Scientist: The target is a DsrE family protein: MSKRFFVMISTDPDVDPTKCGVGLACAAQAVSDGHEVNVFFAAHAVKLLQEEYFEDFANVLPSGVARNLLNTVLEGSTGVHCSTGSQAGIGVTPENAQDVLIGGYELTWNGPPGVVALSSAADVTLAF

The starting minibinder is: SDDEARELIANAFAGMLYLYMKENGTLDEETYDGFMELFSEYIDEYGFTPEEIYEVAQEYMEEH

Predicted complex (target, then binder):
């Protein structure tokens, strides 16, 4: 039976890329299992949404796996959210996003009220 | 629930192994151990034995 998953990824990938990798794997698996998944990138984890940054991050996991996980999340999630405040803190805004962020997918710019709403509605919440 | 989160952790581990096999055509012991290490904190947190997690991976591979 389909469940509602909320997956928060907020760990700084420069500090603990392992947590970020497991978070992506869990989000991607929930999608593959046919669940409704909302993935929320916050704090320094918003760097994972940058095309150039993700290229470097993908070397943390065995060859080919990280990009496939990200593509699964971007293509199959009910929603992919990023923190507006976190993005602004590293110089990313809606105005320059298409020059920096991974393209071809809809990204919802969200914040603390969205975290409360999504986690309150979820059957399963996971944080990384 | 904790039961659902536990099941997801095991299936995420198995799914990563499956994805690796699909991309590379093989899975050696060092690569398996690398995925075990990657998930080790969560495997321990949810109380899996190495044998349990291995069996989940085997069943996942057979089904996919």
């Amino acid at each position: 039976m389909s469940k509602r998953f909320f997956v928060m990824i907020s760990t700084d990938p420069d500090v603990d890329p392992t947590k970020c990798g497991v978070g992506l794997a869990c989000a991607a698996q929930a999608v593959s299992d046919g669940h409704e998944v909302n993935v929320f990138f916050a704090a320094h984890a918003v760097k994972l949404l940058q095309e150039e940054y993700f290229e470097d991050f993908a070397n943390v996991l065995p060859s080919g796996v990280a990009r496939n996980l990200l593509n699964t999340v971007l293509e199959g999630s009910t929603g992919v959210h990023c923190s507006t405040g976190s993005q602004a803190g590293i110089g990313v805004t809606p105005e320059n996003a298409q020059d920096v962020l991974i393209g071809g997918y809809e990204l919802t710019w969200n914040g603390p009220p969205g975290v409360v709403a999504l986690s309150s509605a979820a059957d399963v919440t996971l944080a990384f | 629930s904790d039961d659902e989160a536990r099941e997801l952790i095991a299936n995420a581990f198995a799914g990563m192994l499956y994805l690796y096999m699909k991309e590379n055509g093989t899975l050696d012991e060092e690569t398996y151990d690398g995925f075990m290490e990657l998930f080790s904190e969560y495997i321990d947190e949810y109380g899996f034995t190495p044998e349990e997690i291995y069996e989940v991976a085997q069943e996942y591979m057979e089904e996919h």

Colleague: All structures and outcomes here are computed predictions, untested by experiment.

Scientist: The first round is M21K, in the binder's first helix, where the methionine has no steady contact with the target. What happens?

Colleague: It ranks better and becomes the parent, the design that edits build on until another outranks it. The lysine makes no steady contact either, so the contacts don't explain the gain.

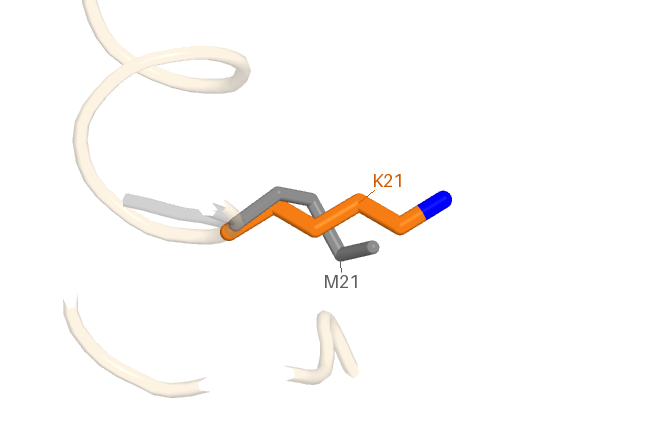
Binder edit M21K, with the old side chain gray and the new one orange; target residues, blue in close-ups, are too distant to appear here. Throughout, dashed lines are the polar contacts of just the one model drawn; the text counts only contacts that most of the models share.

Scientist: Binder A12, also in helix 1, sits against target A25, C26 and Q29. How does A12E fare?

Colleague: Far worse, and the binder can no longer be placed with confidence. Glutamate probably brings too much bulk, along with a charge, to a spot that suits a methyl group.

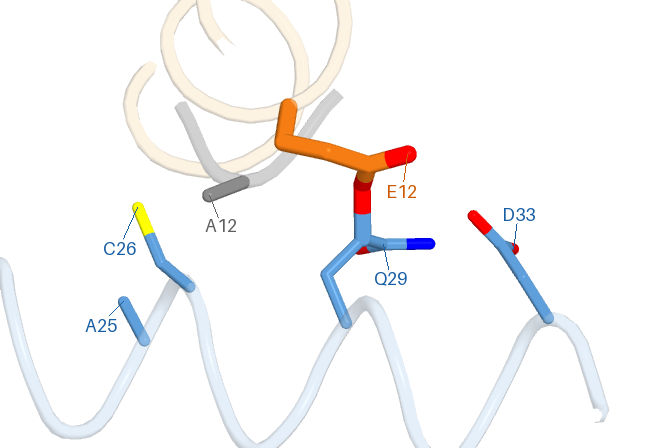
Binder edit A12E beside target A25, C26, Q29 and D33.

Scientist: What about Y20I? That binder tyrosine rests on target P62 and V65.

Colleague: It is predicted to be deleterious. Isoleucine keeps V65 but loses P62, and binder Y60 stops packing against target Q29. The ring likely reaches the target's loop proline in a way the shorter side chain cannot.

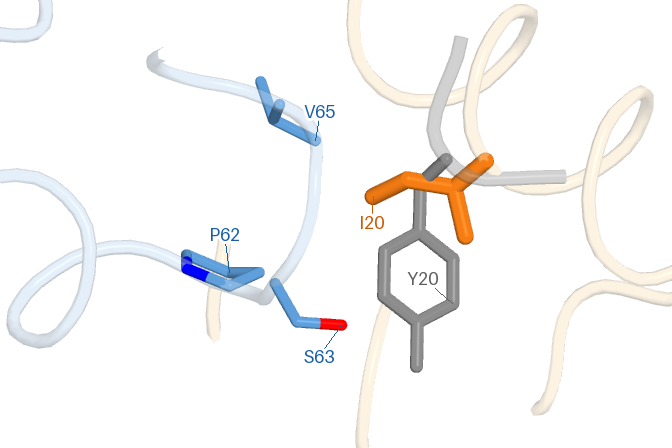
Binder edit Y20I with target P62, S63 and V65.

Scientist: T31E changes a residue in binder helix 2 that has no steady target contact. What is the result?

Colleague: The edit is predicted to be beneficial and joins M21K in the parent. Glutamate finds no lasting partner on the target either, so the cause is unclear.

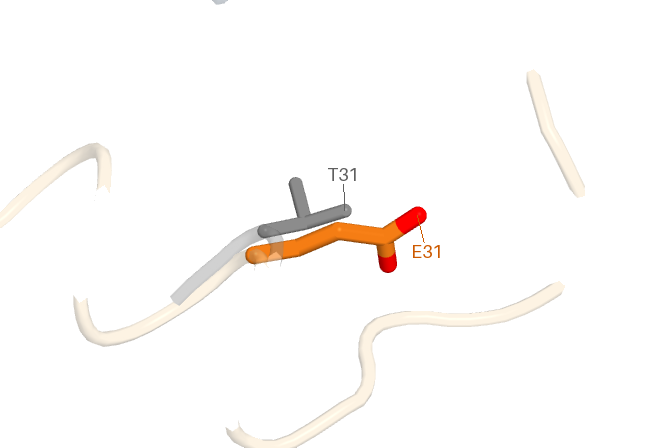
Binder edit T31E, with no target residue near enough to draw.

Scientist: Binder L8, in helix 1, nestles among target F5, C26, Q29, A30 and L126. What does L8I do?

Colleague: It ranks worse. Isoleucine holds on to F5, C26 and A30 but gives up Q29 and L126. The two side chains are equal in size, so branching nearer the backbone probably fits this largely nonpolar pocket less well.

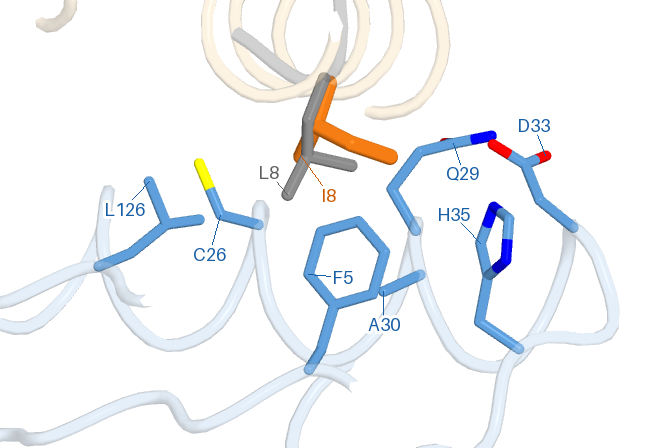
Binder edit L8I among target F5, C26, Q29, A30 and L126.

Scientist: And F39I, where the phenylalanine in binder helix 2 leans on target V22?

Colleague: That ranks far worse, with no reliable bound arrangement. Being hydrophobic is apparently not enough. The large ring may both cover the valine and brace the binder's own helices.

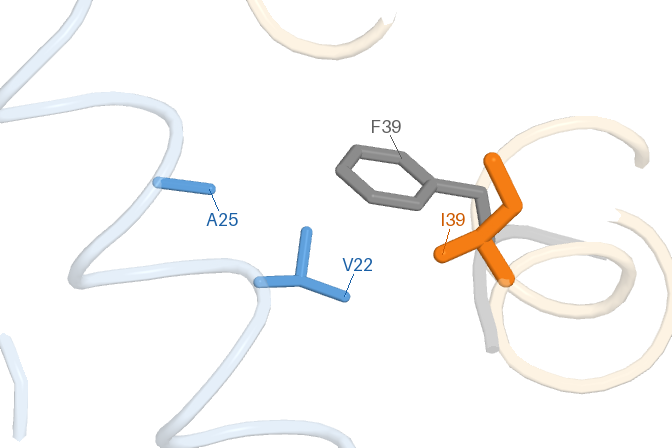
Binder edit F39I, laid onto the parent's pose, with target V22 and A25.

Scientist: Binder M16, in helix 1, touches target V65. How does M16Y compare?

Colleague: It is predicted to bind more weakly. Tyrosine reaches target A25 and L69 as well as V65, while binder F39 gains target A25 and binder L38 loses target V22. The rigid ring may disturb packing that a flexible methionine accommodates, despite touching more of the target.

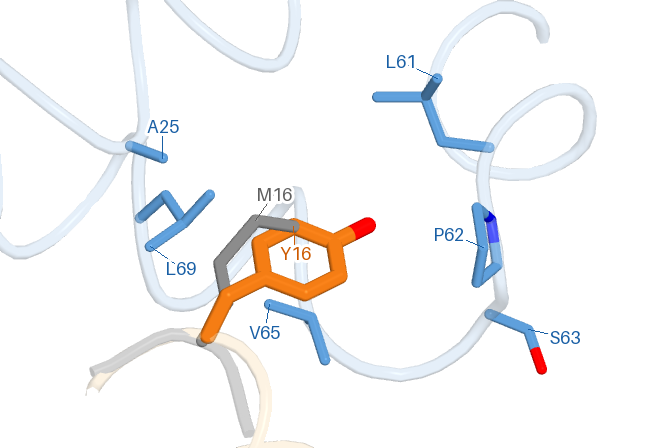
Binder edit M16Y with target residues including A25, V65 and L69.

Scientist: Back at the binder leucine in the pocket by target F5, C26 and A30, what comes of L8Y?

Colleague: It is predicted to be strongly deleterious, and the binder's placement becomes uncertain. Tyrosine is probably too large for the pocket. Together with L8I, this suggests a need for leucine's particular shape.

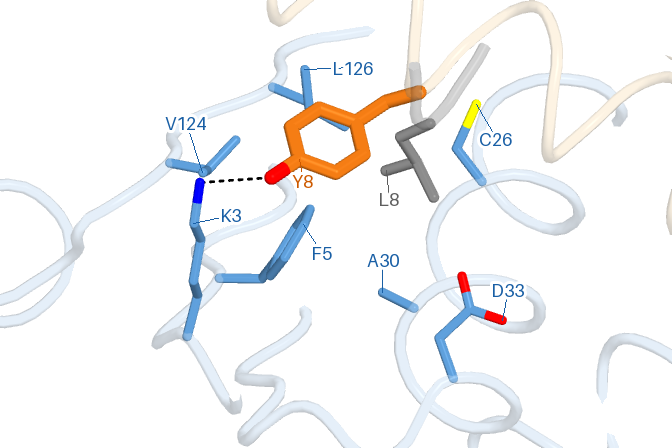
Binder edit L8Y with target residues including F5, C26, A30 and L126.

Scientist: S1, at the binder's tip, forms a backbone-to-backbone hydrogen bond with target D123. What about S1Y?

Colleague: The design ranks worse. The bond disappears, and tyrosine makes no steady contact in its place. A side chain can influence where its backbone lies, so the ring may shift the chain's end.

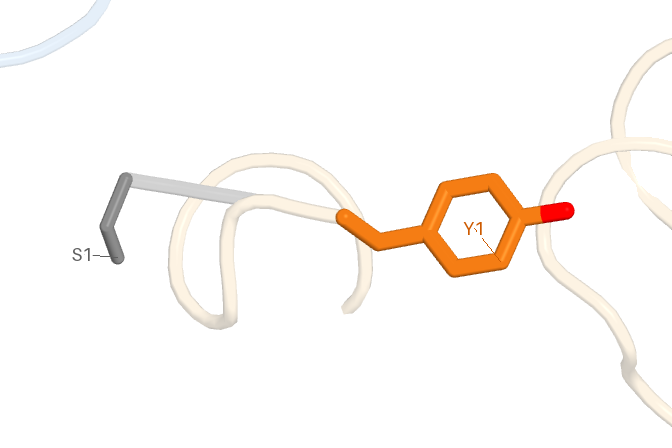
Binder edit S1Y, with the parent laid onto the new pose and no target residue close enough to draw.

Scientist: Binder E23, late in helix 1, hydrogen-bonds to target N68. How does E23T turn out?

Colleague: It is predicted to be neutral, and the parent keeps E23. Threonine drops the hydrogen bond and settles against target G64, which may roughly offset the loss.

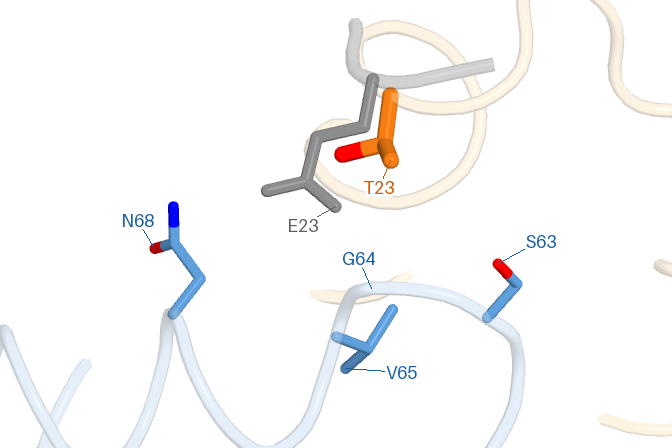
Binder edit E23T near target S63, G64, V65 and N68.

Scientist: A12G removes the binder methyl group facing target A25, C26 and Q29. What follows?

Colleague: A far worse ranking, with no trustworthy pose. Glycine likely leaves a gap in the packing and makes the helix less stable, so simply being small doesn't seem to suffice.

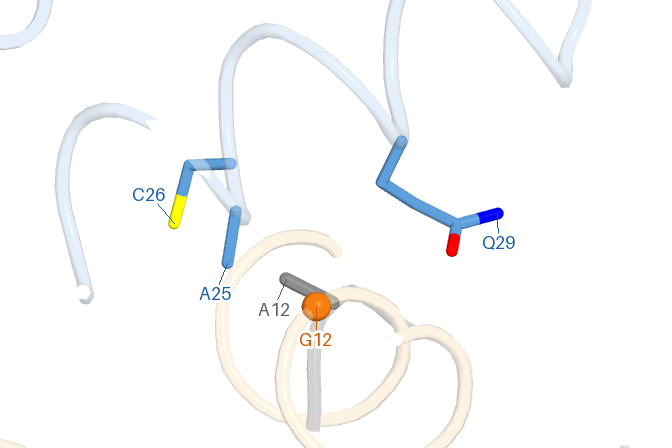
Binder edit A12G facing target A25, C26 and Q29.

Scientist: Y60, in binder helix 3, both lies against target Q29 and hydrogen-bonds to it. What does Y60F do?

Colleague: Predicted binding is weaker. The ring still meets Q29, but the hydrogen bond goes with the hydroxyl, and binder A12 loses its contact with Q29 too. The hydroxyl may hold that target glutamine in position for neighboring contacts.

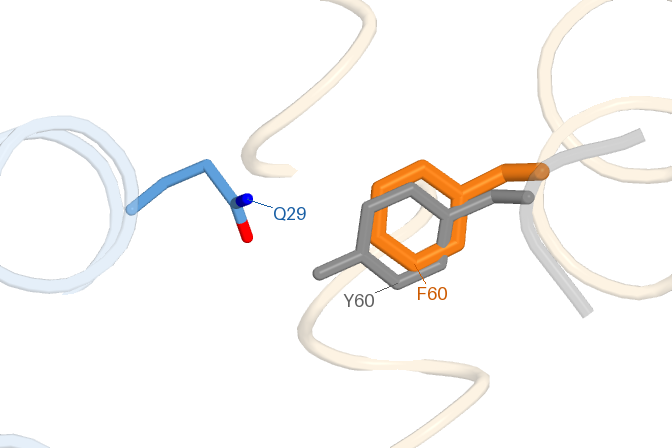
Binder edit Y60F beside target Q29.

Scientist: And A12Q, at the binder alanine against target A25, C26 and Q29?

Colleague: It ranks far worse and yields no dependable complex. Glutamine is uncharged, so charge alone is unlikely to explain A12E. With glycine also disfavored, the site appears sized for alanine.

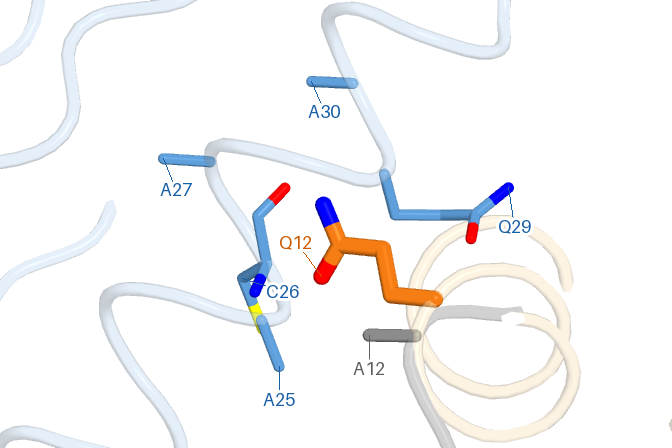
Binder edit A12Q, laid onto the parent's pose, with target residues including A25, C26 and Q29.

Scientist: E23D shortens the binder side chain that hydrogen-bonds to target N68. How does it rank?

Colleague: Worse than the parent. Aspartate loses the bond and only grazes target G64. Threonine loses that bond without a penalty, so the difference may be that aspartate offers little packing in exchange.

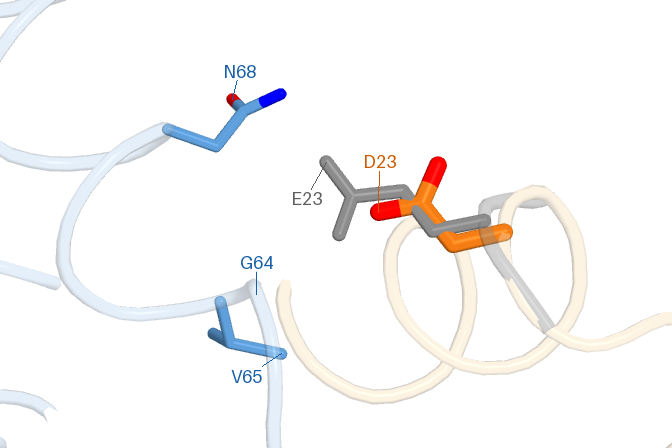
Binder edit E23D near target G64, V65 and N68.

Scientist: What happens with F39R, replacing the binder ring on target V22?

Colleague: It is predicted to be highly deleterious, leaving the docking uncertain. Burying a charge against valine is probably costly, and arginine, like isoleucine, lacks the aromatic ring this spot seems to favor.

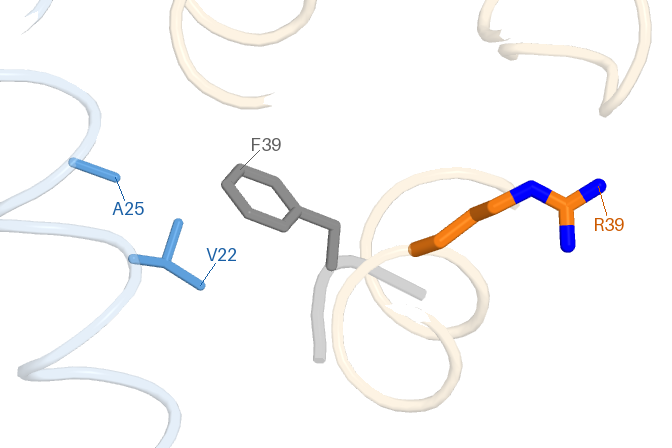
Binder edit F39R, laid onto the parent's pose, with target V22 and A25.

Scientist: Binder L19, in helix 1, lies against target N68 and L69. What about L19M?

Colleague: It ranks worse. Methionine keeps both contacts and adds target V65, but binder E41 now sits close to target D16. Repulsion between those acids, or the cost of ordering a more flexible side chain, may outweigh the added packing.

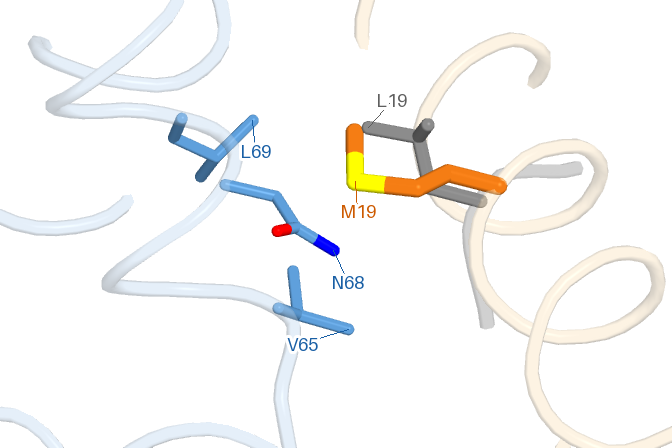
Binder edit L19M with target V65, N68 and L69.

Scientist: In the parent, E41 in binder helix 2 just brushes target K19. How does E41I fare?

Colleague: It is predicted to bind more weakly. Isoleucine has no steady target contact. The glutamate may supply a loose attraction to the lysine, which a nonpolar side chain cannot offer.

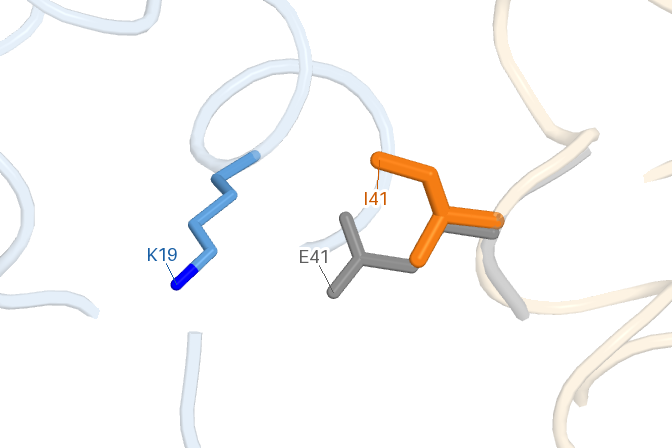
Binder edit E41I near target K19.

Scientist: What does M16E do, at the binder methionine touching target V65?

Colleague: The ranking is far worse, and no bound position emerges with confidence. A carboxylate is probably ill suited to this nonpolar patch. Taken with M16Y, that points to a side chain that is both hydrophobic and pliable.

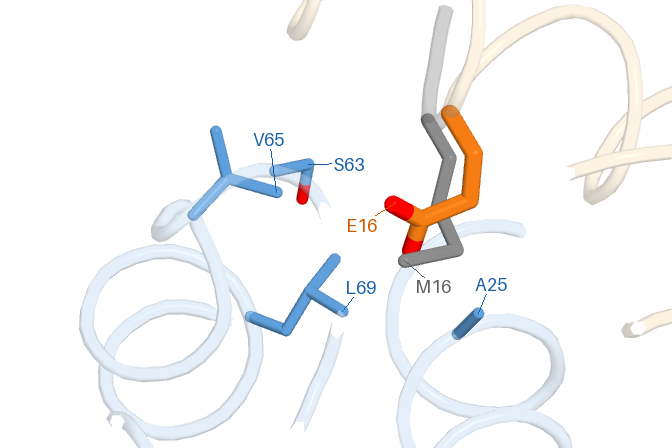
Binder edit M16E with target A25, S63, V65 and L69.

Scientist: Binder Y42, in helix 2, rests on target V22 and F128. What comes of Y42D?

Colleague: It ranks far better and becomes the parent. Aspartate loses F128 but keeps V22, and it both touches and hydrogen-bonds to target T18. Binder F13 now meets target V22, and binder E23 packs against target G64 and N68.

There are apparent costs, since the aspartate lies near the like charge of target D16, binder S1 loses its bond to target D123, and binder E4 stops packing against target K3 and V124. The smaller side chain and its new hydrogen bond may let the binder settle into a better overall fit.

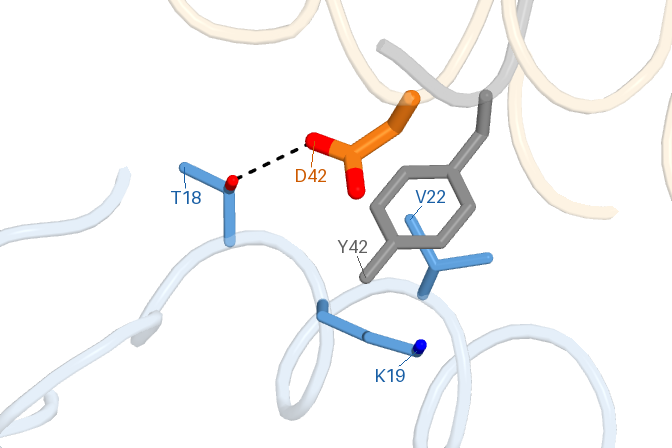
Binder edit Y42D, with the parent laid onto the new pose, beside target T18, K19 and V22.

Scientist: Which design is best overall?

Colleague: The one carrying M21K, T31E and Y42D. It ranks far better than the start, and its interface is predicted with confidence.

Its sequence is: SDDEARELIANAFAGMLYLYKKENGTLDEEEYDGFMELFSEDIDEYGFTPEEIYEVAQEYMEEH

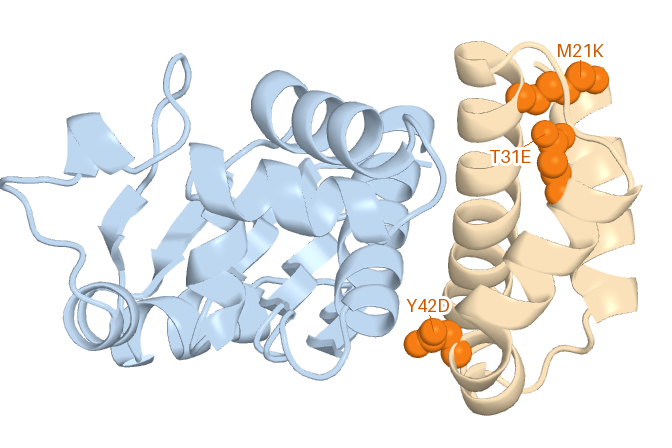
The whole final complex, with the target pale blue, the binder pale orange and the side chains that differ from the start as orange spheres.

Scientist: So what does this target want from a binder?

Colleague: The predictions favor a closely fitted, mostly nonpolar face on binder helix 1. That means leucine at 8 for the pocket by target F5 and A30, and alanine at 12 against target A25 and C26. Further along, they favor flexible methionine at 16 and leucine at 19 on the target helix bearing V65 and L69, with tyrosine at 20 reaching target P62. Binder helix 2 does best with phenylalanine at 39 over target V22.

Around that core they favor hydrogen bonds from binder Y60 to target Q29 and from a short aspartate at binder 42 to target T18. Binder 23 accepts glutamate, which reaches target N68, or threonine. Glutamate outranks isoleucine at binder 41, and binder K21 and E31 help for reasons the contacts don't reveal.

The binder changes to avoid most, by these predictions, are enlarging or shrinking A12, putting a bulky ring at 8, introducing charge at 16 or 39, and removing the ring at 39. Even conservative swaps such as L8I, L19M, E23D and Y60F are disfavored, which suggests that exact shape and reach matter alongside chemical class.